# Mutating a minibinder against a stress-response A/B barrel protein

The target is a stress-response A/B barrel domain-containing protein from rosids, possibly just one domain of it. The binding site covers a helical surface and the neighbouring strand.

Target sequence: MATSGFKHLVVVKFKEDAKVDEILKGLENLVSQIDSVKSFEWGEDNESHEMLRQGFTHAFSMTFENKDAYVSFTGHPLHVEFSAAFTAVIDKIVVMDFTVAAVKSPVVVAP

Starting minibinder, 64 residues: QSERELLEEVYREIEKIGLDRIDPTTIEFGMAKISQYFENGLPKQARMLAKDFIKNFRKAVANQ

The binder meets the site mainly through helices 2 and 3, facing target residues from V71 to D97 and the loop residue K15. All structures here are computed, and every effect on binding is a prediction, not a measurement. Each candidate is built from and compared with the current lead, initially the starting design.

## T26S/Q45I

What happens with serine at binder position 26 and isoleucine at 45?

T26, in helix 2, hydrogen-bonds to target K15 and rests on T87, while Q45, in helix 3, lies against target G75 and V80. The candidate ranks far worse. It has no reliable modelled pose, so neither mutation can be singled out.

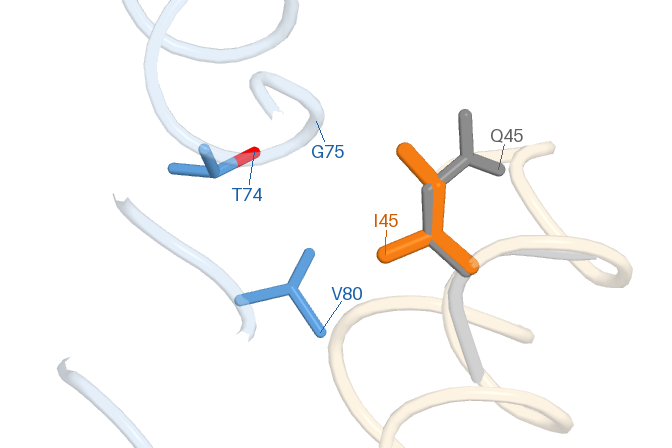
Q45I is overlaid on the earlier pose near target T74, G75 and V80, with the old side chain gray, the new one orange and target residues blue. These views use one predicted model apiece and draw its polar contacts as dashes; the description keeps to bonds found in a majority of the models.

## F29L/Y37N

How does helix 2 fare with leucine and asparagine replacing two aromatic residues?

F29 sits among target T87, I90, I93 and V95. Y37 contacts target T74 and V80, and hydrogen-bonds to H79 and the T74 backbone. The modelled interaction gets much weaker, and the binder cannot be placed with confidence. Both replacements are smaller and probably leave gaps where the rings fit.

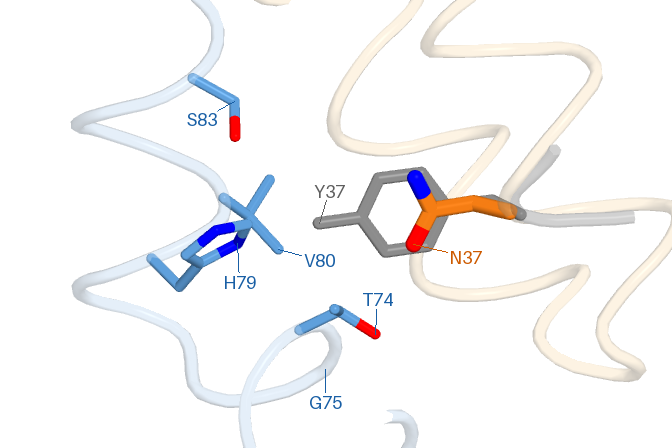
Y37N is overlaid on the earlier pose beside target T74, H79 and V80.

## F29Q/Q45L

What if position 29 becomes glutamine and 45 leucine?

F29 covers the nonpolar patch around target I93, and Q45 meets target G75 and V80. This is a far poorer predicted binder, with no dependable pose. A polar amide plausibly suits that patch badly, although Q45L may contribute.

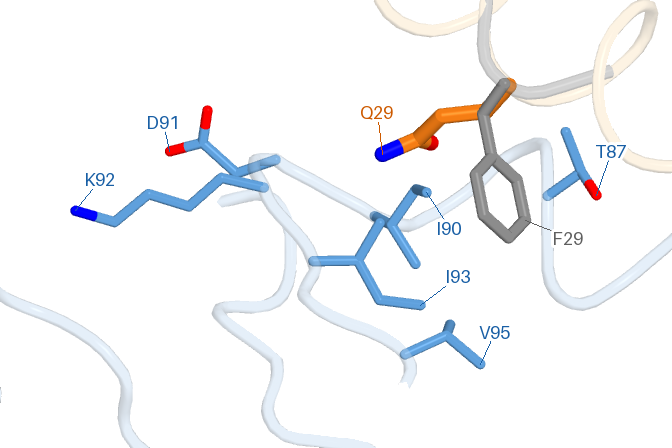
F29Q is superimposed on the earlier pose among target T87, I90, I93 and V95.

## Y37D/M48R

What do charges at positions 37 and 48 do?

Y37 hydrogen-bonds to target T74 and H79, whereas M48, in helix 3, only grazes target V80. The pair is predicted to be harmful. No trustworthy pose emerges, but aspartate is probably too short to reproduce the tyrosine's contacts. Arginine's share is unknown.

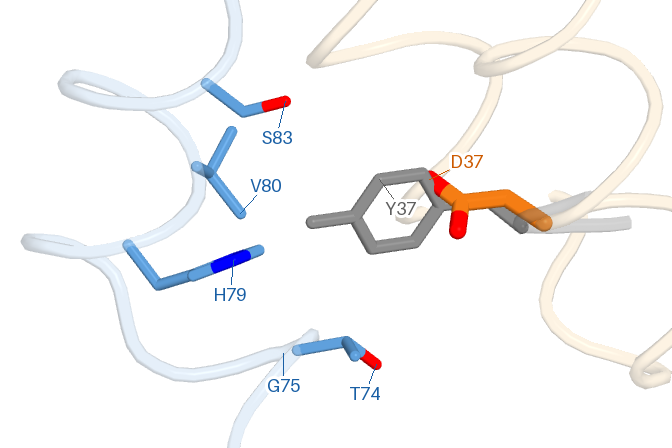
Y37D is shown with target T74, H79 and V80.

## D23S/T25V

What follows from serine at 23 and valine at 25?

D23, in a binder loop, forms a salt bridge with target K15, and T25, in helix 2, brushes target I90 and D91. The modelled interaction gets stronger, and this candidate becomes the current lead. S23 gives up the salt bridge, while V25 settles against I90 and D91. Swapping a hydroxyl for a methyl beside an isoleucine may explain the gain, but the mutations are not tested separately.

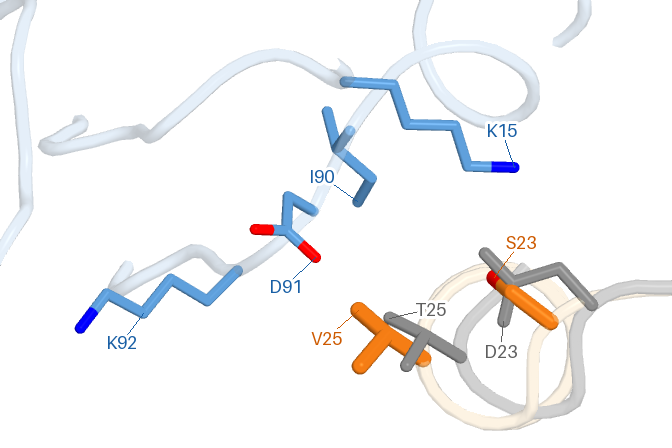
T25V and D23S appear with target K15, I90 and D91.

## F29N/L49M

How do asparagine at 29 and methionine at 49 compare with the current lead?

F29 now touches target F86 as well as its earlier partners, and L49, in helix 3, rests on target S83 and A84. The change is expected to hurt badly, and the binder's placement becomes uncertain. As with F29Q, an amide facing nonpolar side chains is a likely cause, though again not an isolated one.

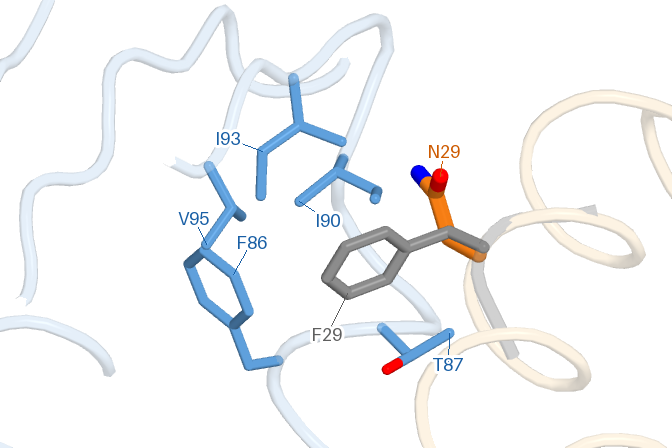
F29N is laid over the earlier pose near target F86, I90, I93 and V95.

## T26S

What does serine at 26 do alone?

T26 lies on target T87 and hydrogen-bonds to its backbone and to K15. The candidate ranks better and is carried forward. S26 loses the K15 bond but keeps both interactions with T87, and binder F57 gains contact with target A88. Removing a methyl may let the helices seat more closely. This casts suspicion on Q45I in the first candidate, although the background has since changed.

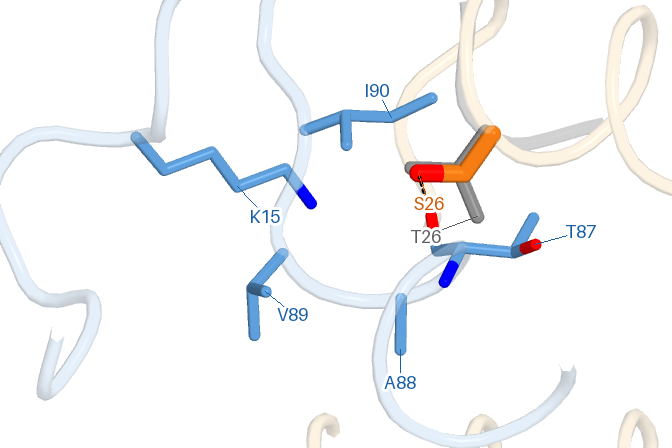
T26S is shown beside target K15, T87 and A88.

## D52E/F53R

What if helix 3 carries glutamate at 52 and arginine at 53?

D52 skims target V80, E81 and A84, while F53 presses on target A84 and T87. The pair is predicted to be very harmful. E52 only grazes A84, and R53 keeps the A84 contact and hydrogen-bonds to T87. Elsewhere, binder S26 and Y37 lose their packing on target T87 and V80, respectively. A new hydrogen bond apparently cannot offset a poorer fit across the interface.

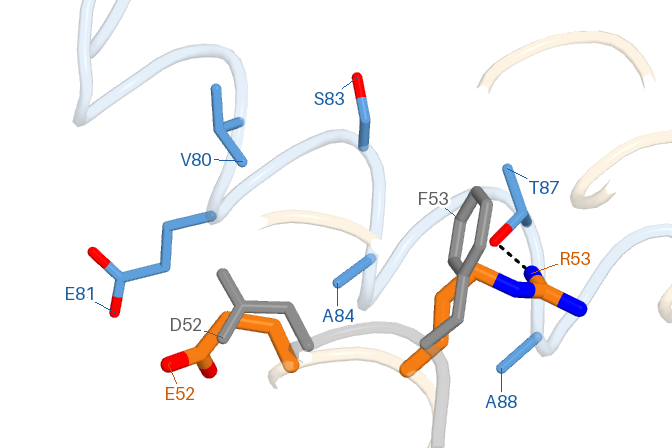
F53R and D52E appear with target E81, A84 and T87.

## D52A

What comes of trimming position 52 to alanine?

D52 makes only glancing contact with target V80, E81 and A84. The mutation is predicted to be helpful and joins the current lead. A52 touches those residues just as lightly, but binder K55 gains a salt bridge with target E81, while binder L49 leaves target A84. Removing the carboxylate probably relieves repulsion from E81 and frees the lysine to pair with it.

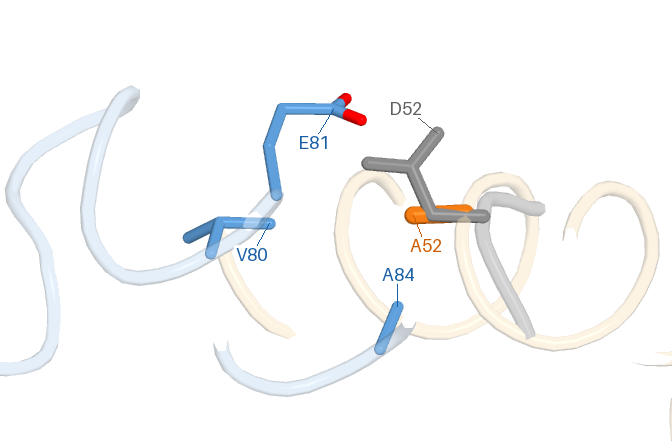
D52A is shown facing target V80, E81 and A84.

## L49F

How does a ring at position 49 perform?

In the current lead, L49 leans on target V80. Phenylalanine ranks about the same and is not kept. F49 contacts target S83 and A84, and binder M48 reaches target P77, but other contacts lapse, including the hydrogen bond from binder Y37 to target H79. Gains and losses seem to cancel.

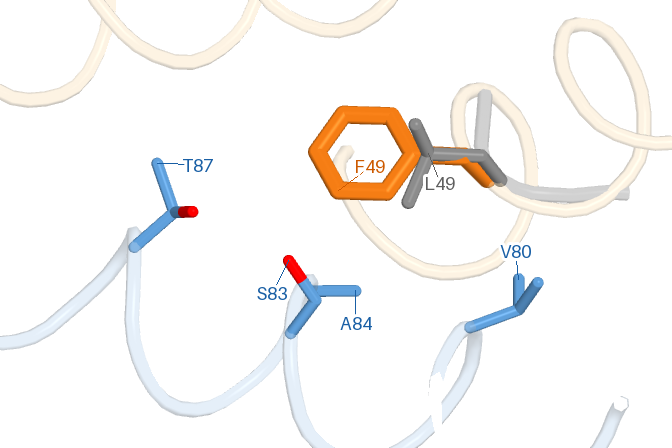
L49F appears with target V80, S83 and A84.

## V25L/Q36F

What is the effect of leucine at 25 and phenylalanine at 36, both in helix 2?

V25 sits against target I90 and D91, and Q36 scarcely reaches target Y70 and D97. The result is a much poorer predicted binder. Yet L25 adds target K92, F36 lies on target Y70 and T74, and binder K33 hydrogen-bonds to target S83. These added contacts do not explain the loss.

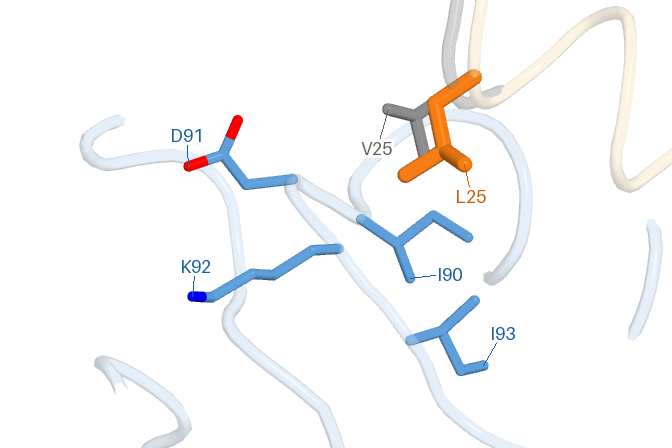
V25L is shown beside target I90, D91 and K92.

## L42M/A60I

What about methionine at 42 and isoleucine at 60?

L42, in a binder loop, contacts target V71, and A60, in helix 3, brushes target A88. The pair is predicted to be harmless but brings no clear gain, so the current lead stays. M42 keeps the V71 contact, and I60 lightly touches target K15, A88 and V89. Both positions appear to have room for these nonpolar substitutes.

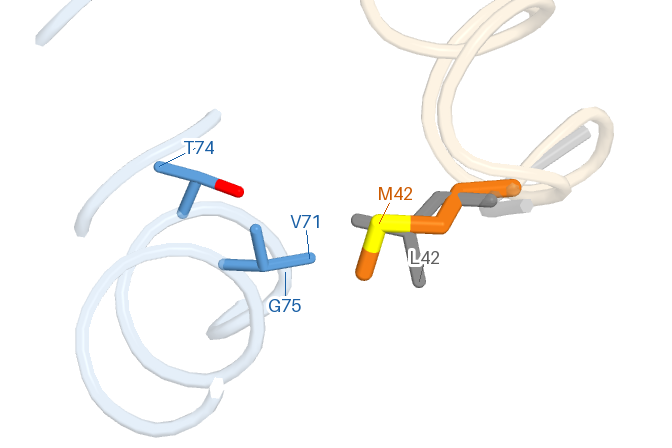
L42M appears with target V71, T74 and G75.

## V25W/Y37T

What happens when 25 grows to tryptophan and 37 shrinks to threonine?

V25 meets target I90 and D91, while Y37 hydrogen-bonds to target H79 and the T74 backbone. The modelled interaction gets far weaker. W25 shifts off I90 to lie along D91, K92 and I93, T37 makes no lasting contact, and binder K55 loses its salt bridge. Losing tyrosine is a likely cause, consistent with Y37N and Y37D, though bulk at 25 may also matter.

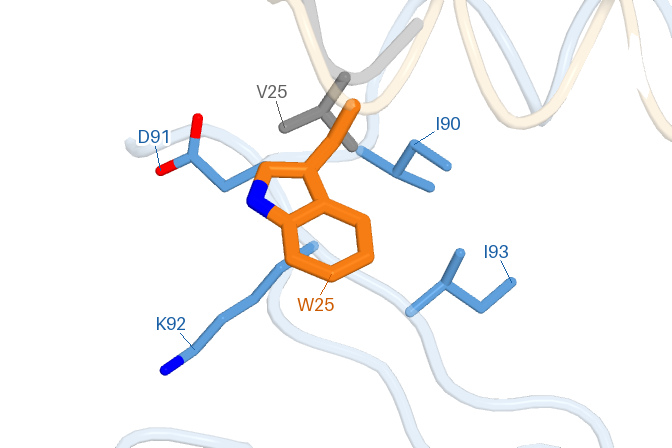
V25W is shown with target I90, D91, K92 and I93.

## K33E/A60V

How does a charge reversal at 33 fare alongside valine at 60?

K33, in helix 2, hardly touches target Y70, H79 and S83, and A60 grazes target A88. This candidate is a better predicted binder and becomes the current lead. E33 hydrogen-bonds to target S83 and T87, while V60 only skims target K15 and A88. A carboxylate is a good acceptor for hydroxyl groups, making E33 the likelier contributor, though no candidate isolates it.

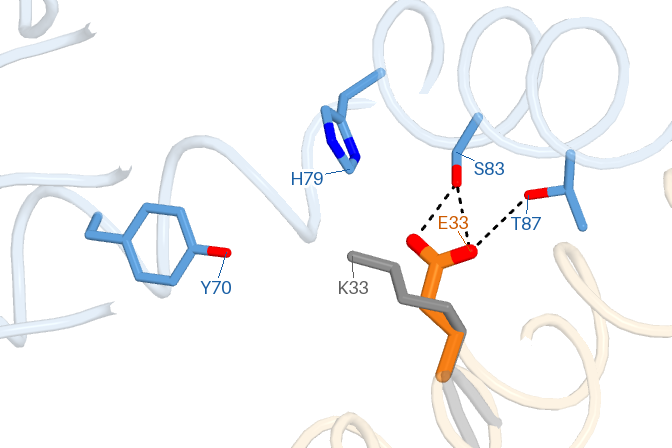
K33E appears among target Y70, H79, S83 and T87.

## F29P

What does proline do at position 29?

F29 spans target T87, I90, I93 and V95. The mutation ranks far worse. P29 reaches only I90 and I93, and binder V25 and S26 lose packing, despite a new hydrogen bond from S26 to the target I90 backbone. Proline covers less of the patch and, lacking a backbone NH, may distort helix 2.

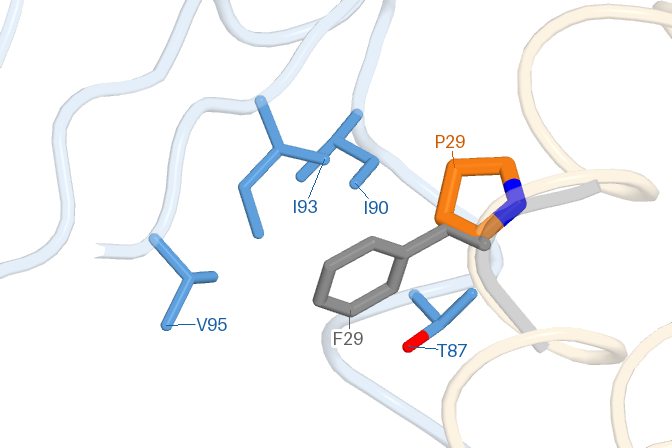
F29P is shown with target T87, I90, I93 and V95.

## S26L/F57W

What if 26 becomes leucine and 57 tryptophan?

S26 hydrogen-bonds to the target T87 backbone, and F57, in helix 3, rests on target A88. Together the mutations are expected to hurt greatly. L26 contacts target T87 and I90 without that bond, W57 hydrogen-bonds to T87, and binder V25 and F29 both come away from I90. The larger side chains may prop the surfaces apart.

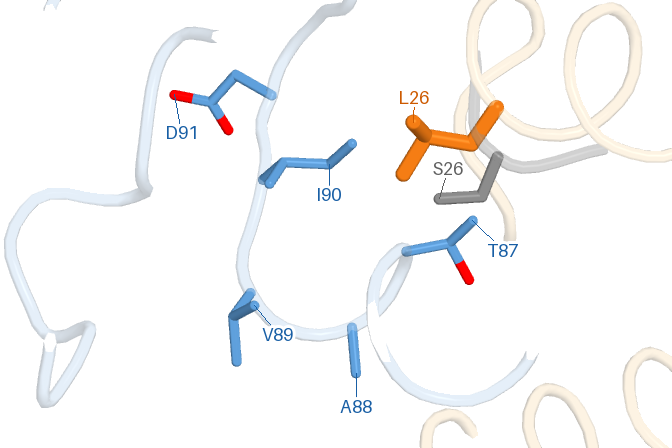
S26L appears beside target T87, A88 and I90.

## F57W

How does tryptophan at 57 behave by itself?

F57 lies against target A88. The modelled interaction again gets much weaker. W57 leaves A88 and just brushes target T87, while binder F29 loses target V95 and binder N56 loses target A85, despite new hydrogen bonds elsewhere. The larger ring seems to fit poorly. It could account for the previous result alone, leaving the effect of S26L unresolved.

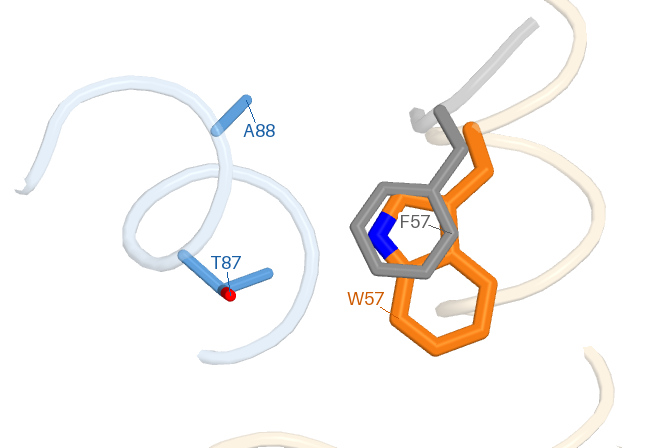
F57W is shown with target T87 and A88.

## E33N/F53W

What do asparagine at 33 and tryptophan at 53 bring?

E33 hydrogen-bonds to target S83 and T87, and F53 covers target A84 and T87. The candidate ranks far worse. N33 keeps only the S83 bond, and W53 extends to target A88, while binder V25 and S26 lose packing on target I90 and T87, respectively. The shorter, neutral amide, the bulkier ring, or both could be responsible.

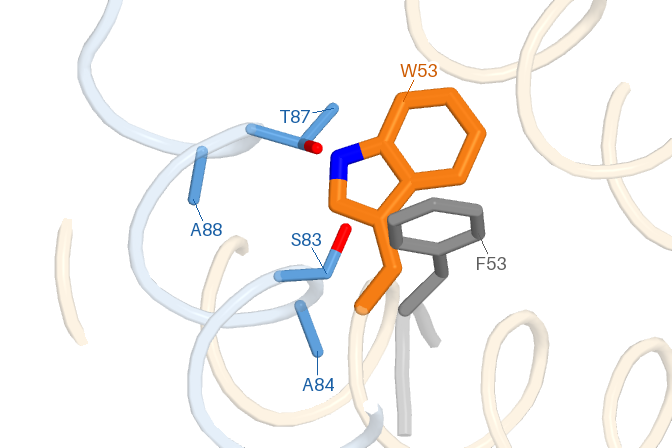
F53W appears with target S83, A84, T87 and A88.

## D23S/T25V/T26S/K33E/D52A/A60V

These mutations together give the best design overall, which ranks far better than the start and has a confidently predicted interface.

Final sequence: QSERELLEEVYREIEKIGLDRISPVSIEFGMAEISQYFENGLPKQARMLAKAFIKNFRKVVANQ

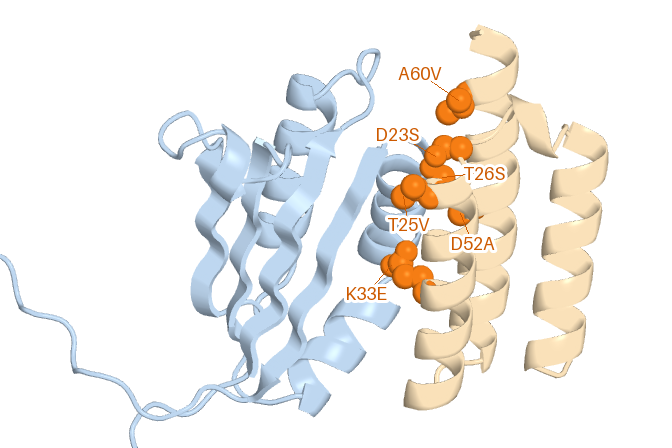
The whole final complex shows the target in pale blue and the binder in pale orange, with side chains that differ from the start as orange spheres.

## What this target wants from a binder

The predictions favor an interface built on two aromatic residues in binder helix 2. F29 covers target T87, I90, I93 and V95, while Y37 combines packing with hydrogen bonds to target T74 and H79. Every candidate replacing either ranks worse, though most carry a second mutation.

Along the same helix, they favor a compact nonpolar valine at 25, a small serine at 26 that bonds to the target T87 backbone, and glutamate at 33 facing target S83 and T87. On helix 3, they favor phenylalanines at 53 and 57 over target A84 and A88, and alanine instead of an acid at 52, near target E81. Binder positions 42, 49 and 60 tolerate the nonpolar swaps L42M, L49F and A60I, and polar bonds to target K15 appear dispensable.

The changes to avoid, by these predictions, are smaller or polar replacements for F29, short side chains at 37, and tryptophan at 57. Extra bulk at 25, 26, 36 or 53, arginine at 53 and nonpolar replacements for Q45 are also suspect, though seen only in pairs. An added contact is expected to help only when the rest of the interface stays well seated.